# Designing a helical minibinder against a LysR-type HTH domain

This site posed the problem of covering a long, mostly hydrophobic surface that ran from helices onto loops and had acidic groups at its edge. A binder had to fit nonpolar side chains against it while accommodating those charges. The target was an HTH LysR-type domain-containing protein from Alphaproteobacteria, and the starting design was a 91-residue minibinder that met it with two helices.

Target sequence: MDTIWLEDFLALLDEGSFSRAAHKRAVSPSAFSRRIRALEDWVGVPLIERTTHSVRLTAAGPAPIAQVPMG

Starting design: SNMTPREREIAEITDKIELYEEALEFLGEIIEALRERIKQFKALAKKNPGKKAEALAEAAGDAGAVKFLVKAQKEIRKELPRLRRRLARLL

Folding the sequences together gives this model.
């Protein structure tokens, strides 16, 4: 899974487009989007914003990751 | 159109280099946050025996994510010189 996720993530950065990256990875755009979400769920933070035709990194940042139960 | 094919390729490679550089910084921030969270889970496991197994499982999951993100940074760092050389040939 992590090898597939790595190739998906790198393809997304390389293509700059969800549709072109999905095509390069030989999957439908919906299947590709689900795989990116699975990666983000595993990492625990959104990585990629898809608000337009272009690929952007999220503005949310890592702050929620650093929050664990005090104690 | 206002761009020749060559000018378009220059713009596309320039944008990609900028995205890759931004990604290296962004991934580094996530890695740092995950490493801090791993430390906190390990401390919780030592402090609270009732939560030890769960805390260590969480730390192991975070360690896996760190390994993935470090590997992503390595691949990006390998590609940047290729993109920069390609850009230089077009300029």
């Amino acid at each position: 899974m992590d090898t597939i996720w790595l190739e998906d993530f790198l393809a997304l950065l390389d293509e700059g487009s969800f549709s072109r990256a999905a095509h390069k990875r030989a999957v439908s755009p919906s299947a590709f989007s689900r795989r990116i979400r699975a990666l983000e769920d595993w990492v625990g933070v959104p990585l990629i914003e898809r608000t337009t035709h272009s690929v952007r990194l999220t503005a949310a940042g890592p702050a929620p990751i650093a929050q664990v139960p005090m104690g | 159109s206002n761009m020749t094919p060559r000018e378009r390729e220059i713009a596309e490679i320039t944008d990609k280099i900028e995205l890759y550089e931004e990604a290296l910084e962004f991934l580094g921030e996530i890695i740092e946050a995950l490493r801090e969270r791993i430390k906190q889970f390990k401390a919780l496991a030592k402090k609270n025996p009732g939560k030890k197994a769960e805390a260590l499982a969480e730390a192991a999951g975070d360690a896996g994510a760190v390994k993935f993100l470090v590997k992503a940074q390595k691949e990006i760092r390998k590609e940047l010189p290729r993109l920069r050389r390609r850009l230089a040939r077009l300029l």

All structures and effects described here came from computation, and none was measured in an experiment. A script chose the swaps, always in the binder, and each variant was built on and compared with the baseline, the best design up to that point.

## Helix 1 and the target's loops

Variant 1 was Glu29→Gln/Arg37→Thr. Glu29 had no steady contact, while Arg37 lay against target Ile65 and Val68. Predicted affinity fell. Gln29 reached target Ala60, but Thr37 made no lasting contact, probably being too short to replace arginine's long stem.

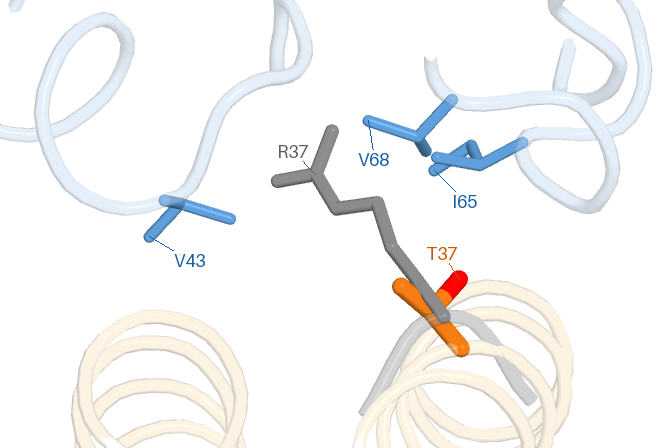
Arg37→Thr is shown near target Val43, Ile65 and Val68, with the old side chain gray, the new one orange and target residues blue. Each close-up shows one of several predicted models, with close polar atoms joined by dashes; the text follows the consensus of the predictions, so the two can differ.

In variant 2, Glu22→Tyr/Gln40→Ile, the old Glu22 had only grazed target Leu57, and Gln40 had no regular partner. The pair was predicted to be strongly deleterious. No reliable binding arrangement emerged, so contacts could not explain the result.

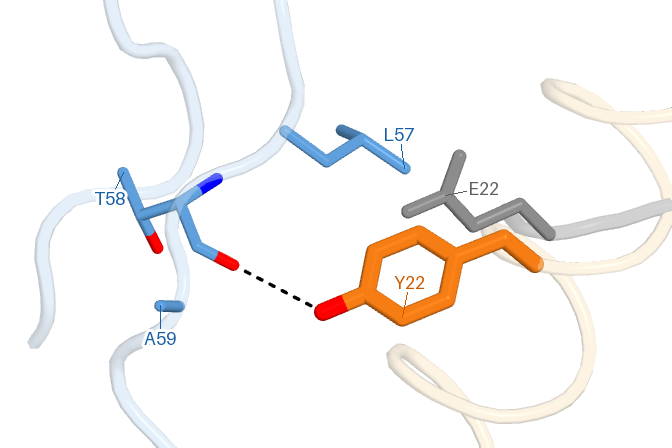
Glu22→Tyr is shown with target Leu57, Thr58 and Ala59.

Variant 3, Glu22→Leu/Glu29→Arg, replaced the same two glutamates, one brushing target Leu57 and one unengaged. Predicted affinity dropped sharply, and the complex could not be modelled with confidence. Lost negative charge may have mattered, but neither swap was isolated.

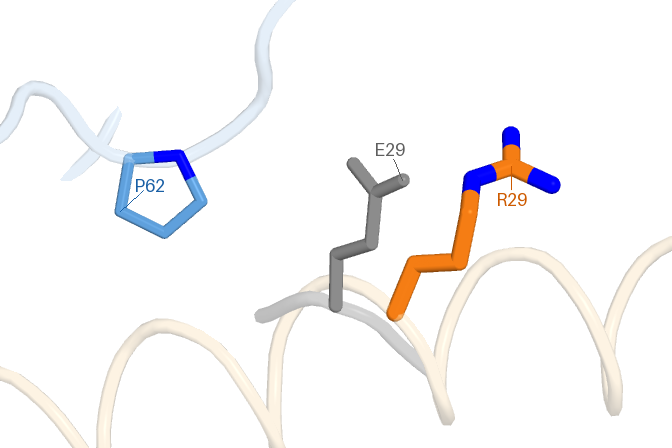
Glu29→Arg is shown beside target Pro62.

## Both helices and the central hydrophobic surface

Glu75→Lys, variant 4, reversed the charge of a helix 2 residue resting on target Leu10. This was expected to reduce affinity. Lys75 kept that contact, while binder Ala33 left target Pro62 and binder Arg37 and Gln40 gained hydrogen bonds to the target backbone. These shifts offered no clear explanation.

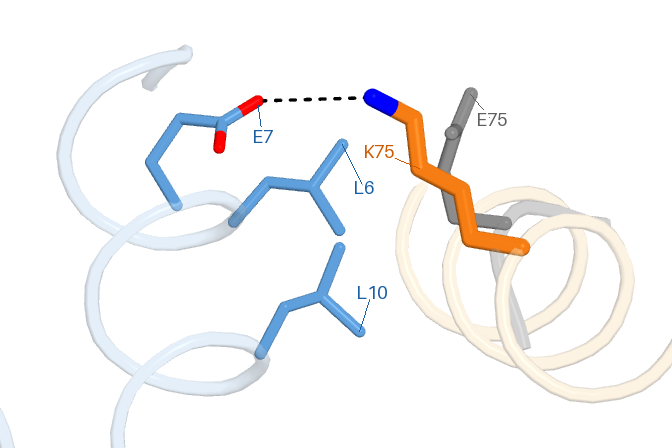
Glu75→Lys is shown with target Leu6, Glu7 and Leu10.

Variant 5 combined Ile30→Leu/Leu83→Asp. Ile30 had packed against target Val45, and Leu83 had no steady contact. Predicted affinity rose, and this became the baseline. Leu30 still met target Val45 and Asp83 remained unengaged, while binder Lys16 lost a hydrogen bond and binder Leu19 left target Leu57. The contacts did not account for the gain.

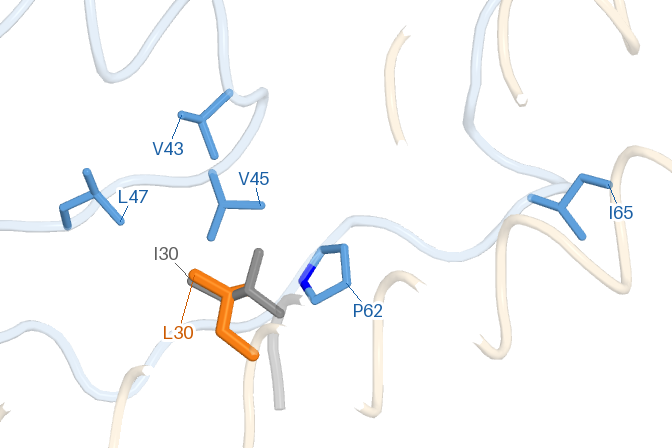
Ile30→Leu is shown among target Val43, Val45, Leu47, Pro62 and Ile65.

Variant 6 was Phe26→Tyr/Ala72→Leu. Phe26 had sat against target Leu47, Leu57 and Thr58, and Ala72 against target Phe9. Predicted affinity was lower. The binder docked differently, with Tyr26 on target Leu10, Leu13 and Ile65, and Leu72 on target Phe9 and Val43. The rearrangement obscured each swap's contribution.

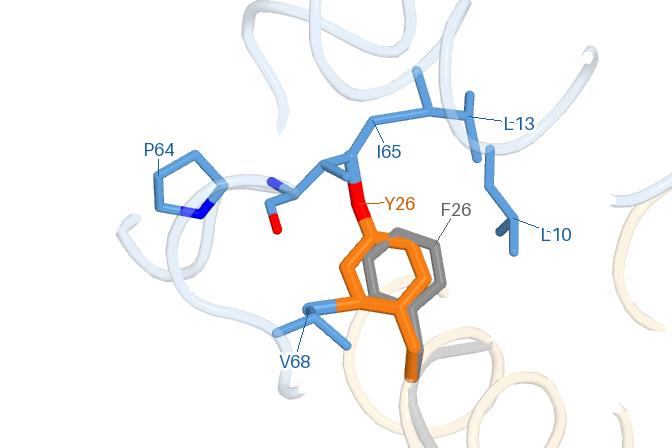
Phe26→Tyr is shown with target Leu10, Leu13 and Ile65, the old binder laid onto the new pose.

Tyr20→Asn/Ala55→Leu made variant 7. Tyr20 had covered target Leu13 and Asp14, whereas Ala55 scarcely reached target Met70. The swaps were expected to reduce affinity greatly, and no dependable pose was found. Losing the ring's coverage or crowding position 55 could each have been responsible.

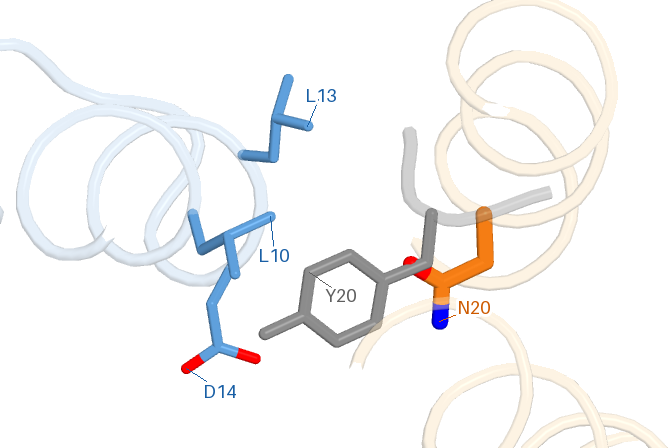
Tyr20→Asn is shown with target Leu10, Leu13 and Asp14.

## The target's C-terminal tail and first helix

Variant 8, Phe41→Arg/Ala55→Gly, removed a ring that touched target Ile65, Val68 and Met70, along with the methyl group near target Met70. Predicted affinity fell steeply. Arg41 kept only target Met70, Gly55 had no steady contact, and neighboring helix 1 contacts shifted. A charged group probably suited this nonpolar tail poorly, and glycine may also have loosened helix 2.

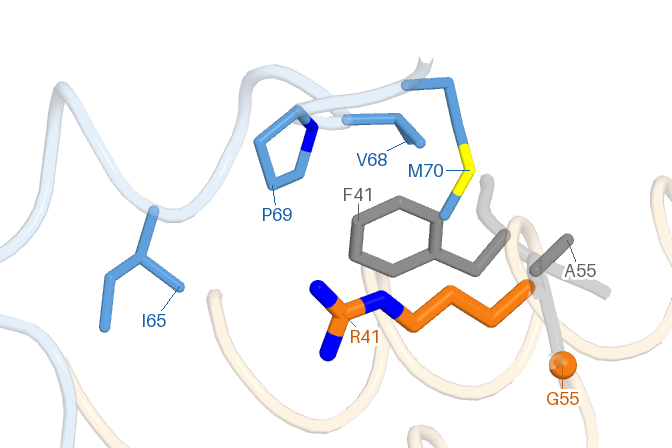
Phe41→Arg/Ala55→Gly is shown with target Ile65, Val68, Pro69 and Met70.

Variant 9 carried only Ala72→Arg, at the position facing target Phe9. Predicted affinity was far lower. The model gave no trustworthy pose, plausibly because a long, charged side chain could not be buried among the target's hydrophobic residues.

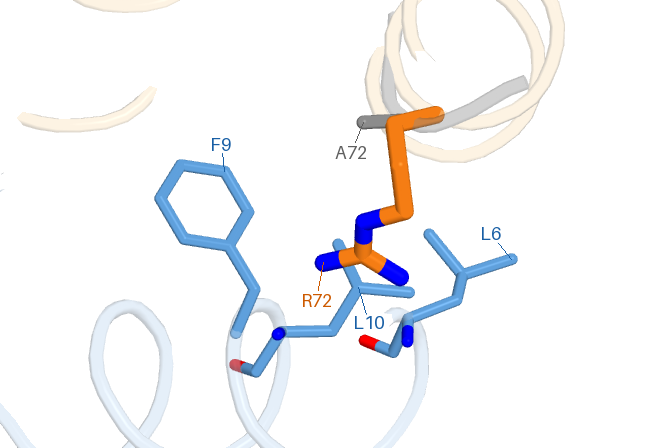
Ala72→Arg is shown with target Leu6, Phe9 and Leu10, the variant laid onto the earlier design's pose.

Glu54→Ala/Lys71→Gln, variant 10, removed two charges. Glu54 had touched target Met70 and Gly71 and hydrogen-bonded to the latter's backbone. Lys71 had formed a salt bridge with target Asp2 and leaned on target Leu6. The combination was predicted to be deleterious. Ala54 lost its contacts and Gln71 kept only target Leu6, so either missing polar link could have contributed.

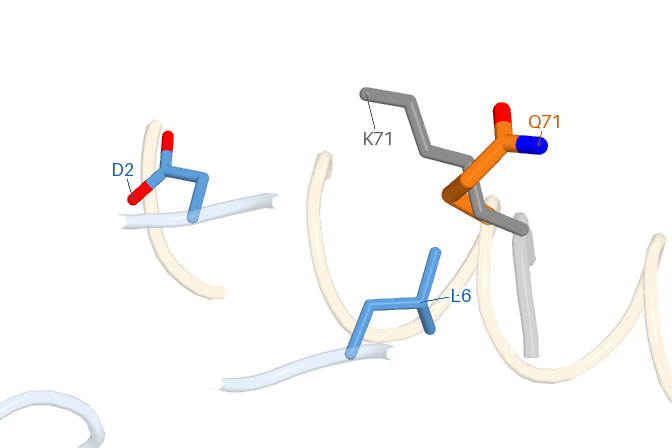
Lys71→Gln is shown with target Asp2 and Leu6.

Variant 11, Phe41→Tyr/Glu54→Leu, altered the ring on target Ile65, Val68 and Met70 and the glutamate at target Met70 and Gly71. Predicted affinity declined. Tyr41 retained only target Val68, and Leu54 had no steady partner. A looser hold on the tail was the likely cause, though the swaps could not be separated.

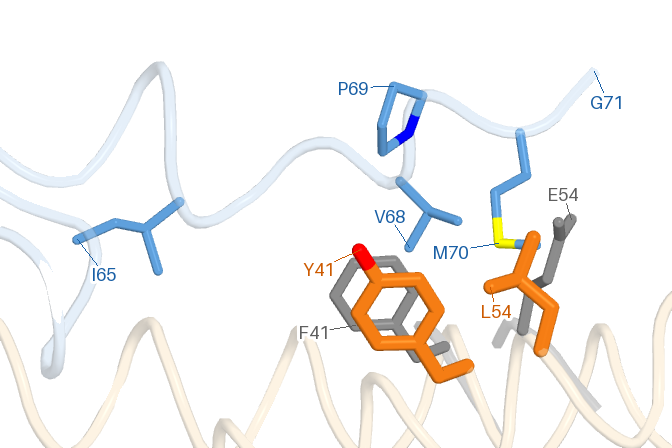
Phe41→Tyr/Glu54→Leu is shown along the target's tail from Ile65 to Gly71.

Variant 12 was Ala72→Leu/Glu79→Arg. Ala72 had touched only target Phe9, and Glu79 had no lasting contact. The pair was expected to enhance affinity and was carried forward as the baseline. Leu72 spanned target Leu6, Phe9 and Leu10, while Arg79 lay on target Leu10 and formed a salt bridge with target Asp14. Fuller packing and complementary charge both plausibly helped. Leu72 had also appeared in variant 6, but with a different partner swap and pose.

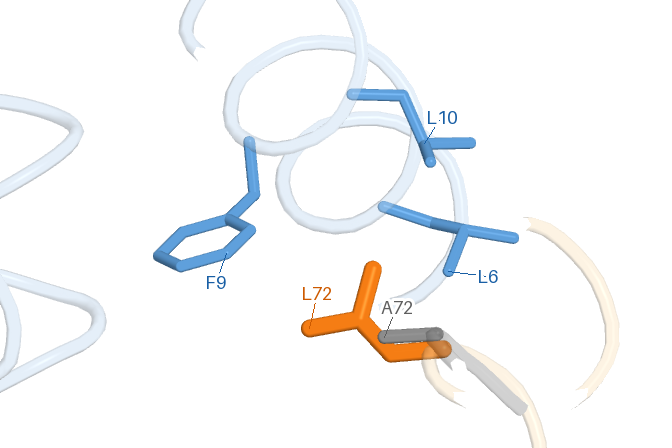
Ala72→Leu is shown against target Leu6, Phe9 and Leu10.

## Charged edges and aromatic contacts

Lys16→Phe, variant 13, replaced a lysine lying against target Asp14. Predicted affinity fell markedly. Phe16 still touched that aspartate, but binder Leu19, Glu22 and Leu69 lost contacts with target Val55, Leu57 and Val43, respectively. A neutral ring was probably a poorer neighbor for the carboxylate than a positive charge.

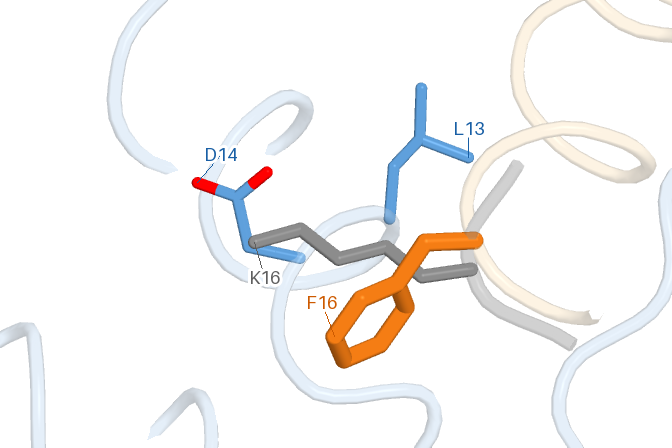
Lys16→Phe is shown with target Leu13 and Asp14.

In variant 14, Gln40→Trp, the glutamine had packed on target Val68 and hydrogen-bonded to its backbone. The swap was predicted to be neutral, so the baseline stayed. Trp40 spread over target Val68, Pro69 and Met70, but the hydrogen bond disappeared, as did contacts from binder Leu30 and Phe41. Gains and losses apparently cancelled.

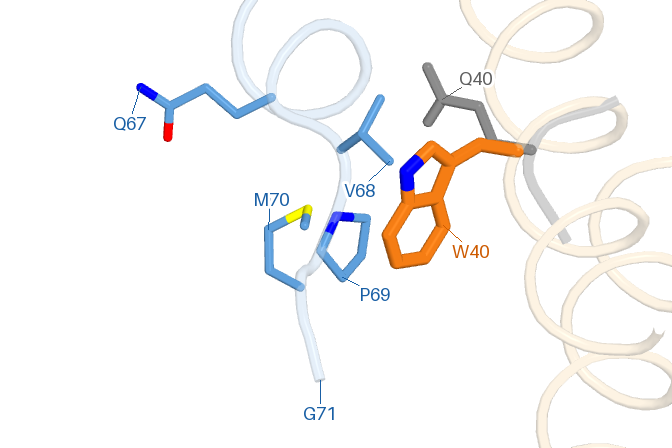
Gln40→Trp is shown along the target's tail from Gln67 to Gly71.

Variant 15 was Phe68→Arg/Leu69→Phe. Phe68 had nestled among target Asp2, Trp5, Leu6, Leu39 and Trp42, with Leu69 on target Val43. A large fall in affinity was predicted. Arg68 kept only target Trp5 and hydrogen-bonded to the backbone of target Met1, while Phe69 touched target Trp5 and Val43. Emptying the largely hydrophobic pocket seemed the likeliest cause, although neither swap was tried alone.

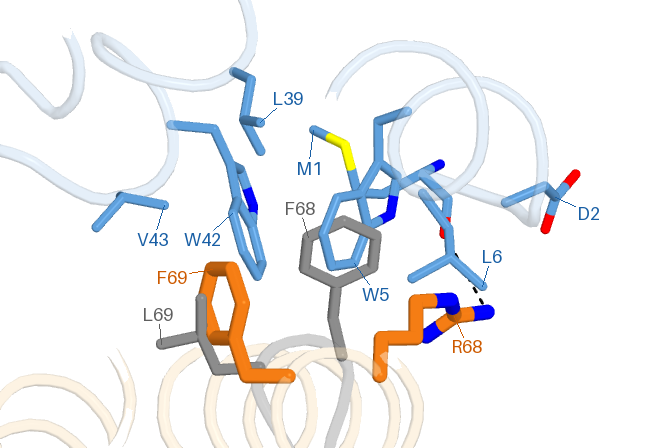
Phe68→Arg/Leu69→Phe is shown with target Met1, Asp2, Trp5, Leu6, Leu39, Trp42 and Val43.

Variant 16, Arg79→Phe, changed the residue that bridged to target Asp14 and rested on target Leu10. Predicted affinity was much lower. Phe79 preserved the leucine contact without the salt bridge, and binder Lys16 also left target Asp14. This suggested that arginine's charge mattered beyond its packing.

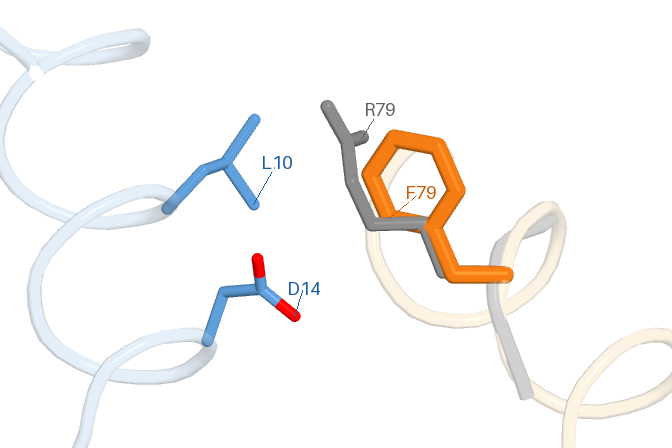
Arg79→Phe is shown with target Leu10 and Asp14.

## Side-chain shape along the central surface

Glu22→Phe/Leu72→Ile formed variant 17. In this baseline, Glu22 made a salt bridge with target Arg56, touched target Leu57 and hydrogen-bonded to its backbone. Leu72 covered target Leu6, Phe9 and Leu10. The swaps were predicted to be highly deleterious. Phe22 kept only the packing, and Ile72 no longer reached target Leu10. Both lost polar bonds and altered branching could have contributed.

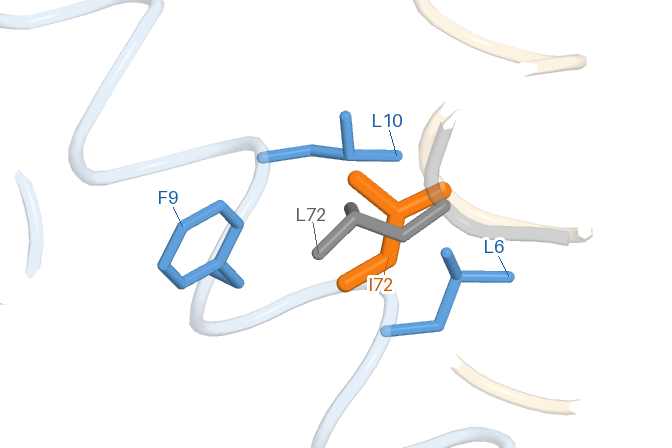
Leu72→Ile is shown with target Leu6, Phe9 and Leu10.

Variant 18, Leu30→Ile, restored the starting residue where leucine had contacted target Val45, Pro62 and Ile65. Predicted affinity was higher, making this the new baseline. Ile30 kept those partners and added target Gly61, suggesting a closer fit to the loop, although binder Glu22 and Ala65 each lost a contact. The result hinted that variant 5 had owed its gain to Asp83, though the background had since changed.

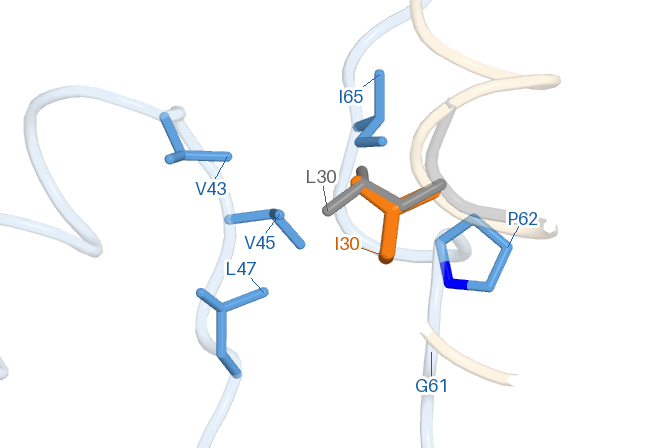
Leu30→Ile is shown among target Val43, Val45, Leu47, Gly61, Pro62 and Ile65.

Variant 19, Phe26→Tyr, added a hydroxyl to the ring lying on target Leu47, Leu57, Thr58 and Gly61. It was expected to reduce affinity. Tyr26 hydrogen-bonded to the backbone of target Pro46 but left target Gly61, and binder Ile30 lost target Gly61 and Pro62. The new bond probably did not repay the disturbed packing.

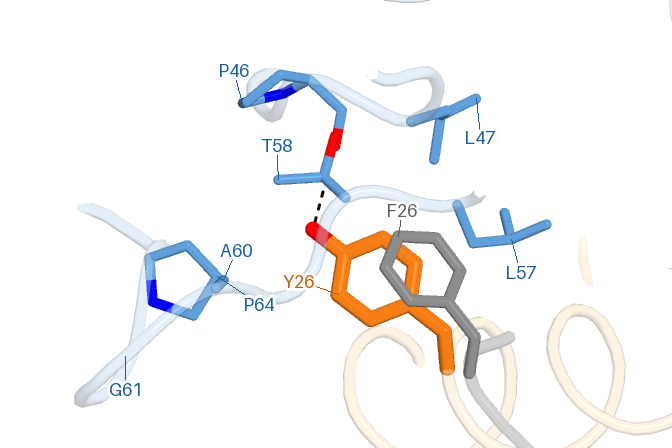
Phe26→Tyr is shown with target Pro46, Leu47, Leu57, Thr58 and Gly61.

## The interface as a whole

The best design was variant 18, which differed from the start by Ala72→Leu/Glu79→Arg/Leu83→Asp. Its interface was modelled confidently, and its predicted affinity was far higher than the starting design's.

Final design: SNMTPREREIAEITDKIELYEEALEFLGEIIEALRERIKQFKALAKKNPGKKAEALAEAAGDAGAVKFLVKLQKEIRKRLPRDRRRLARLL

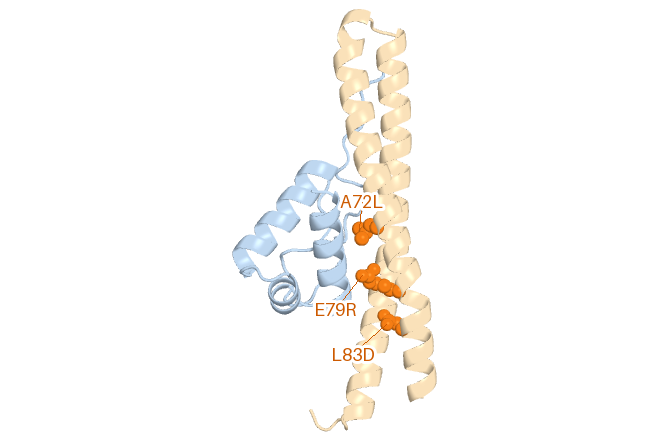
The final complex is shown with the target pale blue, the binder pale orange and side chains that differ from the start as orange spheres.

The predictions favored a closely fitted hydrophobic center. On binder helix 1, this meant Phe26 against target Leu47 and Leu57, and Ile30 between target Val45 and the loop at Gly61 and Pro62. On helix 2, it meant Phe68 in the pocket lined by target Trp5 and Trp42, and Leu72 across target Leu6, Phe9 and Leu10. Binder Tyr20 covered target Leu13, and binder Arg37 and Phe41 held the tail around target Val68, though evidence for these and for positions 68 and 72 came largely from paired swaps.

At the edges, the predictions favored positive binder side chains at 16 and 79 near target Asp14 and, less certainly, retaining binder Glu22, Glu54, Lys71 and Asp83. Binder position 40 accepted glutamine or tryptophan. The changes to avoid were arginine in hydrophobic sites, phenylalanine in place of the charges beside target Asp14, lysine at binder position 75 and a hydroxyl on binder Phe26.